Changes to a minibinder against thymidine kinase

The target was thymidine kinase from Bacillaceae.

Target sequence: MKGQTIVRQGSIEVICGSMFAGKTEALIQRIRAIREANEDIQVFKPSIDHRYSQTRVVSHNGDAEDSHVMMSSEALLEAVNEDILWVAVDEVQFFDEAIVDNMLRVADRGHHVIAAGLDLDFKGEPFPHVSRLLSMSDRVTKLQGVCAQCGKKASRTQRLVDGKPARATDPLIVVGGEEAYESRCRVCHIVAT

Starting binder: QQEFEREFDEMFKMIMAPFFKQVGEKNGSGIMASLNEEEMKEFDELFKEFEELKERRKEKRQQ

Folding the sequences together gives this model.
Amino acid sequence: MKGQTIVRQGSIEVICGSMFAGKTEALIQRIRAIREANEDIQVFKPSIDHRYSQTRVVSHNGDAEDSHVMMSSEALLEAVNEDILWVAVDEVQFFDEAIVDNMLRVADRGHHVIAAGLDLDFKGEPFPHVSRLLSMSDRVTKLQGVCAQCGKKASRTQRLVDGKPARATDPLIVVGGEEAYESRCRVCHIVAT
Amino acid sequence: QQEFEREFDEMFKMIMAPFFKQVGEKNGSGIMASLNEEEMKEFDELFKEFEELKERRKEKRQQ
């Protein structure tokens, strides 16, 4: 009976931030550190579109690690190997509504889950899956980029259409427009009306 | 070349994440496999516009 006192409790940690904040780079650094410590890790990401789906998580600086592409959070739950302690999930904001509950189930099985995802859209409004996950996780790392306007720490993604701040009501792509994105702090971030 | 592709991969995610957020708010689901016929048509139109944006940017970089 006493020989089971060291049953590992699972955990959930979240790495979040805006575009260009370094989320995937931070996730890859964690993956590599775990493997260098001779521990195994499964890496998952969602299927977004077969034309842009890659089997690797790739950071802005070109670092990459292999991953399993999942069509649903239920598929992710089923694919977790009980013998592998660590589970990484990139691009969490793209999964279905059940992602948070299914990640909790993975953690309840004794796994350590590291999730990475976008926290806010270009309007500064939360992605709901990431928002809920932040509340329910054991550890949160909210990454900051560098504001393109003032150089201070940035927590927002600025959308520009033809060089001007996008309106909240603009379509997701303005037909024929020039779309650009950059990091901005809360003060410099603009959503036009 | 590889930096151009990575930039557009990040832009794709920033454009498509709000699309799936909007779909999820309407029907409680936000993954590609659960898009209905109308939503898939909207996605395909958005994807076409994204590819046209990428092509315009590629041509400017090669001048």

All structures, and all gains, losses and ties in binding, were computed rather than measured.

Design 1. Binder loop residue Ile31, which lay against target Phe95 and Asp96, was changed to Ser. Predicted binding was better than that of the starting design. Ser31 kept only the Asp96 contact. A small polar side chain may suit this acidic neighbor, though the contacts did not explain the gain. This became the working design.

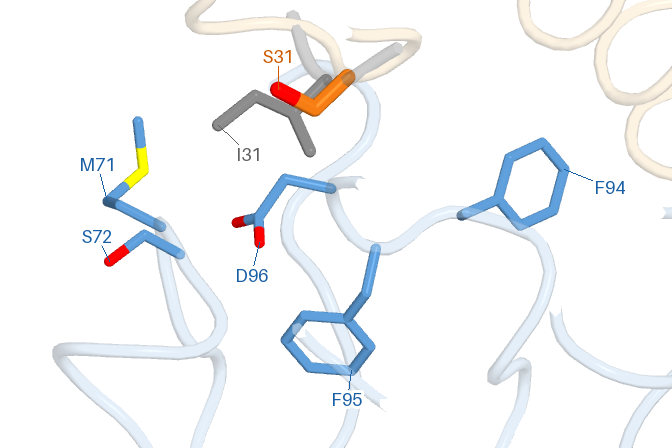
Ile31 to Ser near target Phe95 and Asp96, with the old side chain gray, the new one orange and target residues blue. These views use one predicted model apiece and draw its polar contacts as dashes; the text goes by what most predictions agree on, which may be fewer bonds.

Design 2. The binder changes were Arg6 to Lys, Gly28 to Ser and Arg56 to Leu. Arg6 had touched target Val58, His60 and Gly62, Gly28 had grazed Glu97, and Arg56 had engaged Gly176, Gly177 and Glu178. Computed affinity stood below that of the working design. Lys6 lost a hydrogen bond to the target's His60 backbone, Ser28 added nothing, and Leu56 lost a backbone hydrogen bond and salt bridge. The polar losses may have contributed.

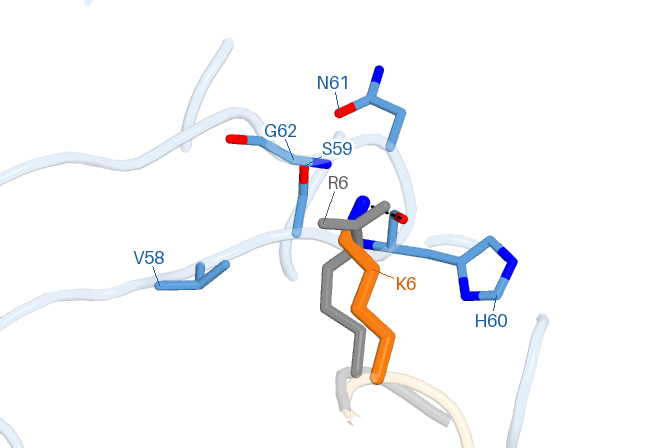
Arg6 to Lys beside target Val58, His60 and Gly62.

Design 3. Binder Ala33, a loop residue brushing target Met71, went to Ser, and Arg56, salt-bridged to target Glu178, went to His. Modelled binding was essentially untouched. Ser33 hydrogen-bonded to the Met71 backbone, while His56 made no lasting contact. Binder Lys60 regained a salt bridge to Glu178, perhaps compensating. Neither change was kept.

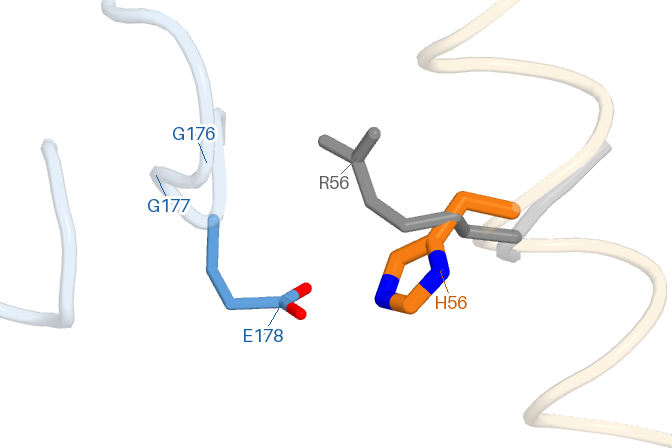
Binder Arg56 to His near target Gly176, Gly177 and Glu178.

Design 4. In the binder's second helix, Phe43 went to Tyr and Asp44 to Pro. They had, respectively, touched target Asp49 and formed a salt bridge with target Arg51. The pair was predicted to leave the binder binding far less tightly. No reliable bound arrangement emerged. Proline was the likelier cause, since it removes the charge and tends to disrupt helices.

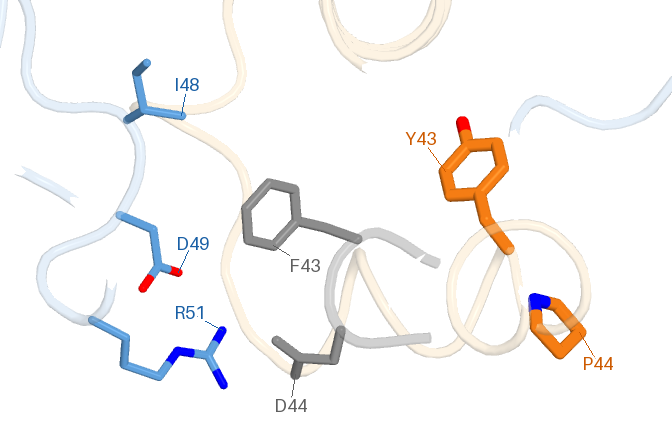
Phe43 to Tyr and Asp44 to Pro, overlaid on the working design's pose near target Asp49 and Arg51.

Design 5. In the binder's first helix, Glu10 and Lys13 each went to Leu. Glu10 had touched target Met19 and Phe20, while Lys13 had met Phe94 and paired with Glu91. Afterward, the binder was predicted to bind more loosely. Both leucines kept those neighbors, and Leu10 added target His60, but the Glu91 salt bridge vanished. Placing a nonpolar group against that acid may have been costly.

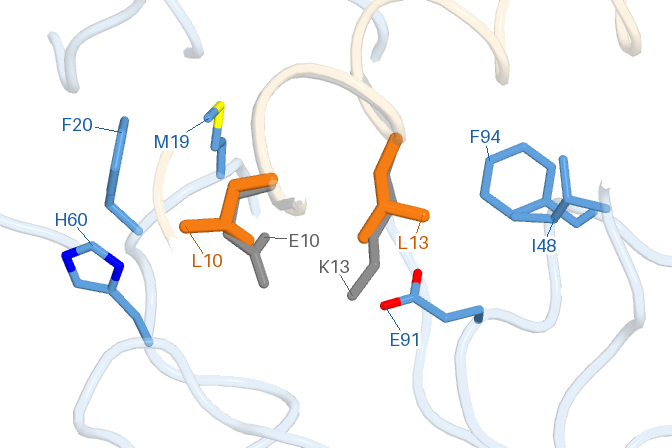
Glu10 to Leu and Lys13 to Leu among target Met19, Phe20, Glu91 and Phe94.

Design 6. The binder's second helix received Phe43 to Tyr, Glu49 to Gln and Lys54 to Tyr. Phe43 had touched target Asp49, Glu49 had rested on Ile173 and Val175, and Lys54 had skimmed Tyr52. Predicted binding went up. Tyr43 hydrogen-bonded to target Asp49, Gln49 kept its nonpolar neighbors without carrying a charge, and Tyr54 lay against target Arg56. Any of these could have helped, and all were carried forward. Tyr43's presence here further implicated the proline in design 4.

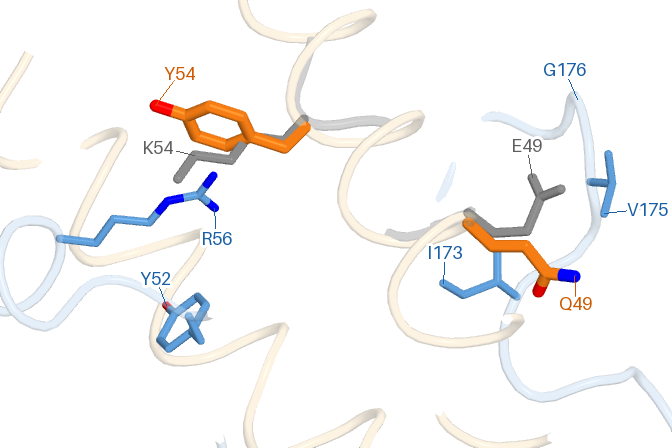
Glu49 to Gln and Lys54 to Tyr near target Arg56, Ile173 and Val175.

Design 7. The binder changes were Ser31 to Arg, Ala33 to Ser and Arg56 to Ser. Ser31 had contacted target Asp96, while Ala33 had only grazed Met71, and Arg56 Gly176 and Gly177. Modelled binding was worse than the working design's. Arg31 spread across target Ser72, Phe95 and Asp96 and hydrogen-bonded to the Met70 and Met71 backbone. Ser33 added nothing and Ser56 lost contact. The binder's first helix shed contacts with target Met19 and Phe20, but the cause of the decline was unclear.

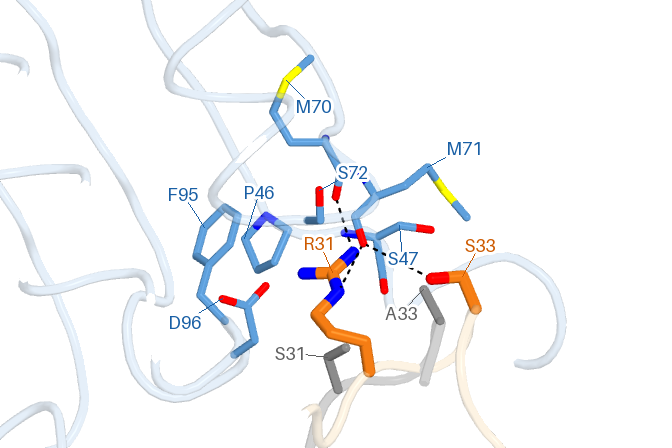
Ser31 to Arg and Ala33 to Ser near target Met70, Met71, Phe95 and Asp96.

Design 8. Binder Phe47, nestled against target Asp49, Arg51 and Tyr52, went to Met, and Leu53, beside target Glu179, went to Tyr. Expected affinity fell below the working design's. Met47 retained only Arg51, while Tyr53 added Glu178 and a hydrogen bond to the Glu179 backbone. Losing the broad ring at 47 may have outweighed these additions.

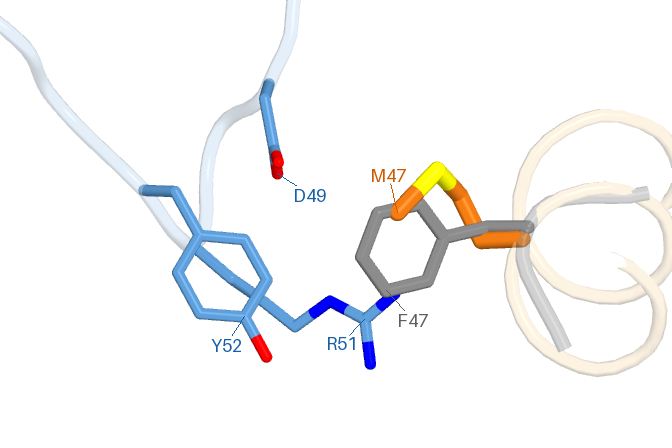
Phe47 to Met beside target Asp49, Arg51 and Tyr52.

Design 9. Binder Phe47 went to Gln, and Arg57, hydrogen-bonded to the target's Glu179 backbone, went to Leu. Phe47 had covered target Asp49, Arg51 and Tyr52. Binding was expected to be compromised by this pair. Gln47 made only a hydrogen bond to Asp49, and Leu57, lacking a side-chain donor, hardly reached Glu179. Either loss could have mattered.

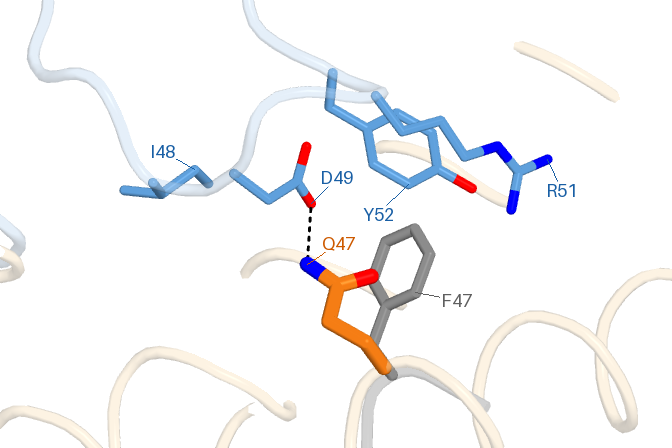
Phe47 to Gln near target Asp49, Arg51 and Tyr52.

Design 10. Binder Pro18, in the first helix against target Phe127, went to Thr, and Arg57, bonded to the target's Glu179 backbone, went to Gln. These changes were predicted to leave the binder binding more tightly. Thr18 met target Phe122 and Leu172, and binder Met14 picked up Phe127. Gln57 preserved the hydrogen bond and touched Glu178. Removing proline may have let the helix settle against the nonpolar patch, though neither change was tested alone. Both entered the working design.

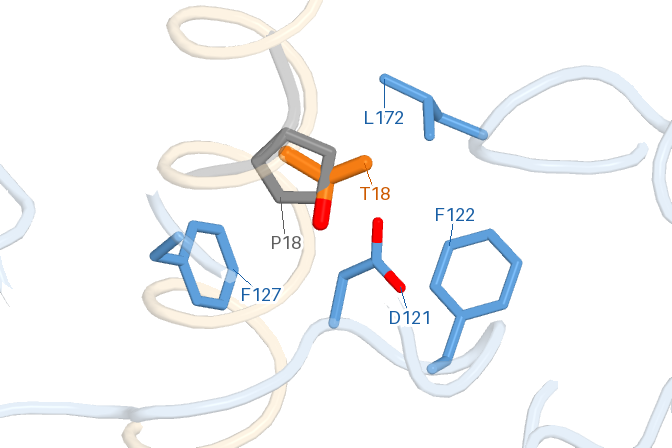
Pro18 to Thr among target Phe122, Phe127 and Leu172.

Design 11. The binder changes were Arg6 to Leu, Ile15 to Phe and Leu53 to Ile. The old residues had, respectively, grazed target Val58, rested on Ile173 and touched Glu179. The binder was expected to bind much more loosely afterward. Leu6 met target His60, Phe15 added Glu179 and Tyr181, and Ile53 added Ile173. However, binder Met14 lost target Phe122 and binder Phe47 lost Tyr52. The larger ring at 15 may have displaced nearby packing.

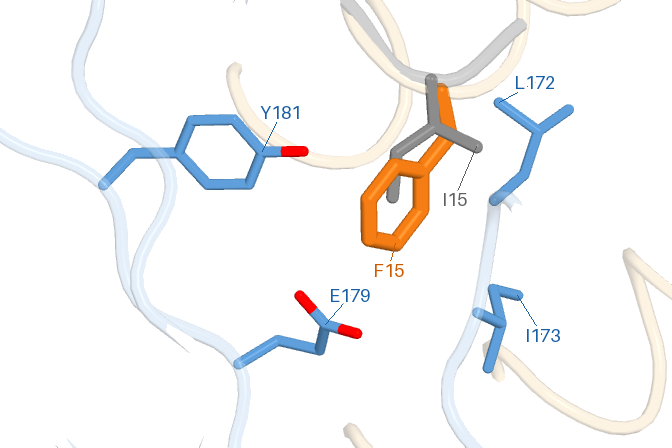
Ile15 to Phe near target Ile173, Glu179 and Tyr181.

Design 12. In the binder's first helix, Phe8, barely reaching target Tyr52, went to Met, and Gly24, with no lasting contact, went to Tyr. Computed binding stayed flat. Met8 skimmed target Arg56, and Tyr24 lay against Glu97, Pro128 and His129. That extra coverage brought no evident net benefit, and neither change was kept.

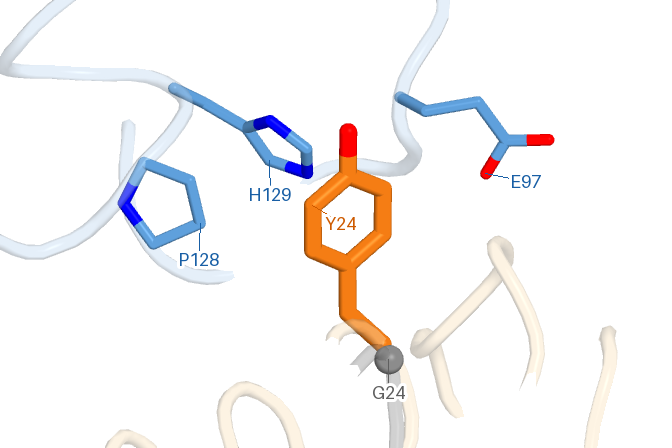
Gly24 to Tyr beside target Glu97, Pro128 and His129.

Design 13. Binder Met11, against target Glu179 and Tyr181, went to Arg, and Phe47, against target Asp49, Arg51 and Tyr52, went to Tyr. Predicted binding was on par with the working design's. Arg11 kept Tyr181 and hydrogen-bonded to the Glu179 backbone, while Tyr47 touched its neighbors only lightly. A gain and a loss may have cancelled. The working design stood.

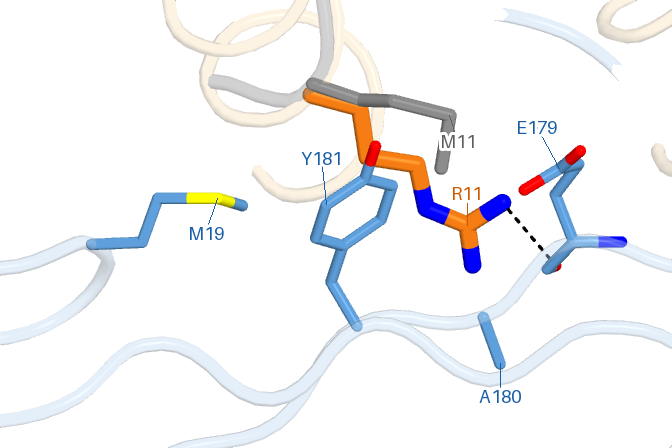
Met11 to Arg near target Glu179 and Tyr181.

Design 14. Binder Glu5, which formed a salt bridge with target Arg56, went to Ala. Modelled affinity stood level with the working design's. Ala5 made no lasting contact, suggesting that this bridge near the helix end contributed little. Glu5 was retained.

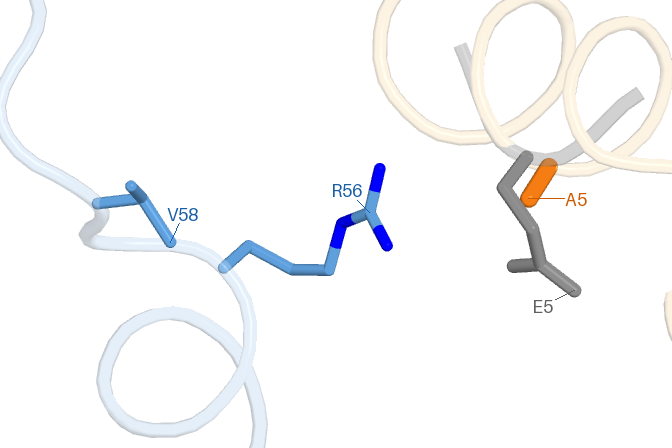
Glu5 to Ala near target Arg56 and Val58.

Design 15. The binder changes were Ile15 to Thr, Phe19 to Met and Tyr54 to Leu. The old residues had met target Ile173, Leu172 and Arg56, respectively. Computed binding was impaired by this set. Thr15 and Met19 kept their partners, but Leu54 lost a hydrogen bond to target Arg56 and scarcely touched it. That loss, or reduced nonpolar bulk at 15 and 19, could explain the decline.

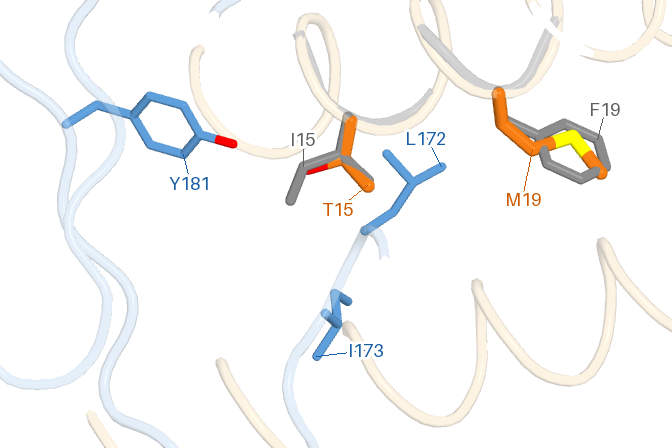
Ile15 to Thr and Phe19 to Met beside target Leu172 and Ile173.

Design 16. Binder Ser31, touching target Asp96, went to Gly, and Leu46, against target Leu172 and Ile173, went to Ala. The pair was predicted to leave the binder binding less tightly. Gly31 only brushed target Phe94 and Asp96, Ala46 only Ile173, and binder Met14 and Thr18 lost target Phe122. The smaller residues may have left the interface underfilled.

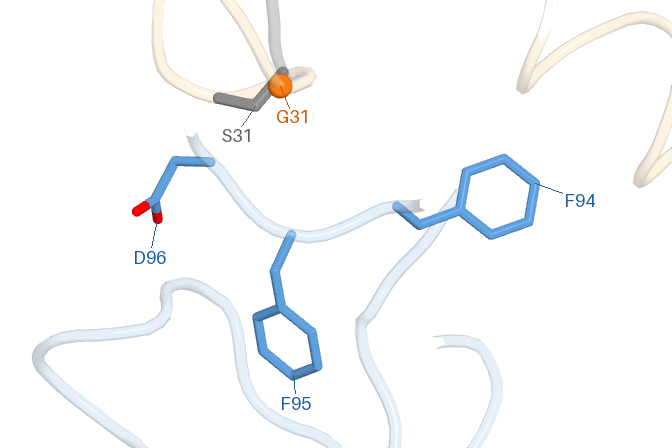
Ser31 to Gly near target Phe94 and Asp96.

Design 10 was the best overall, with predicted binding far better than the starting binder's. It carried Pro18 to Thr, Ile31 to Ser, Phe43 to Tyr, Glu49 to Gln, Lys54 to Tyr and Arg57 to Gln.

Final binder: QQEFEREFDEMFKMIMATFFKQVGEKNGSGSMASLNEEEMKEYDELFKQFEELYERQKEKRQQ

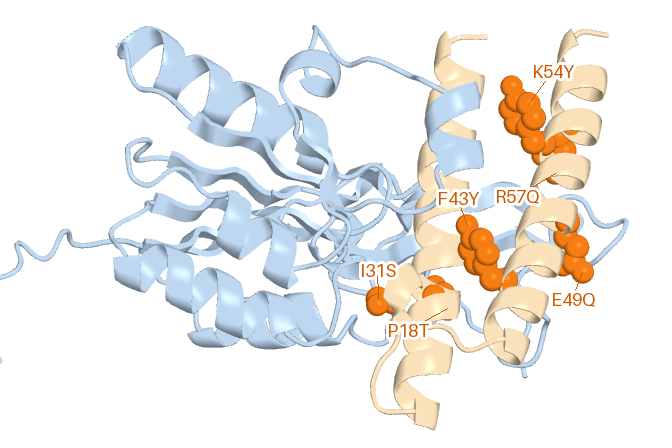
The final complex, with the target pale blue, the binder pale orange and side chains differing from the start as orange spheres.

The predictions favored a largely nonpolar first helix. Binder Met14 sat among target Met19, Leu118, Phe122, Phe127 and Tyr181, while Met16, Ala17 and Phe20 covered Phe94, and Lys21 paired with Asp121. These positions were never varied, so only the structures supported their importance.

Most other preferences were inferred from grouped changes. Target Leu172 and Ile173 appeared to suit binder Ile15, Thr18, Phe19 and Leu46, with neutral Gln49 alongside. The target's Asp49, Arg51 and Tyr52 patch favored aromatic rings at binder 43 and 47, and its Arg56 suited Tyr54. Polar needs were specific: a positive charge at binder 13 for target Glu91, a hydrogen-bond donor at 57 for the Glu179 backbone, and small, polar Ser31 beside Asp96.

The predictions argued against helical proline, especially at binder 44, against shrinking Leu46 or removing the ring at 47, and against either enlarging or shrinking Ile15. Added contacts at the margins did not reliably improve predicted binding.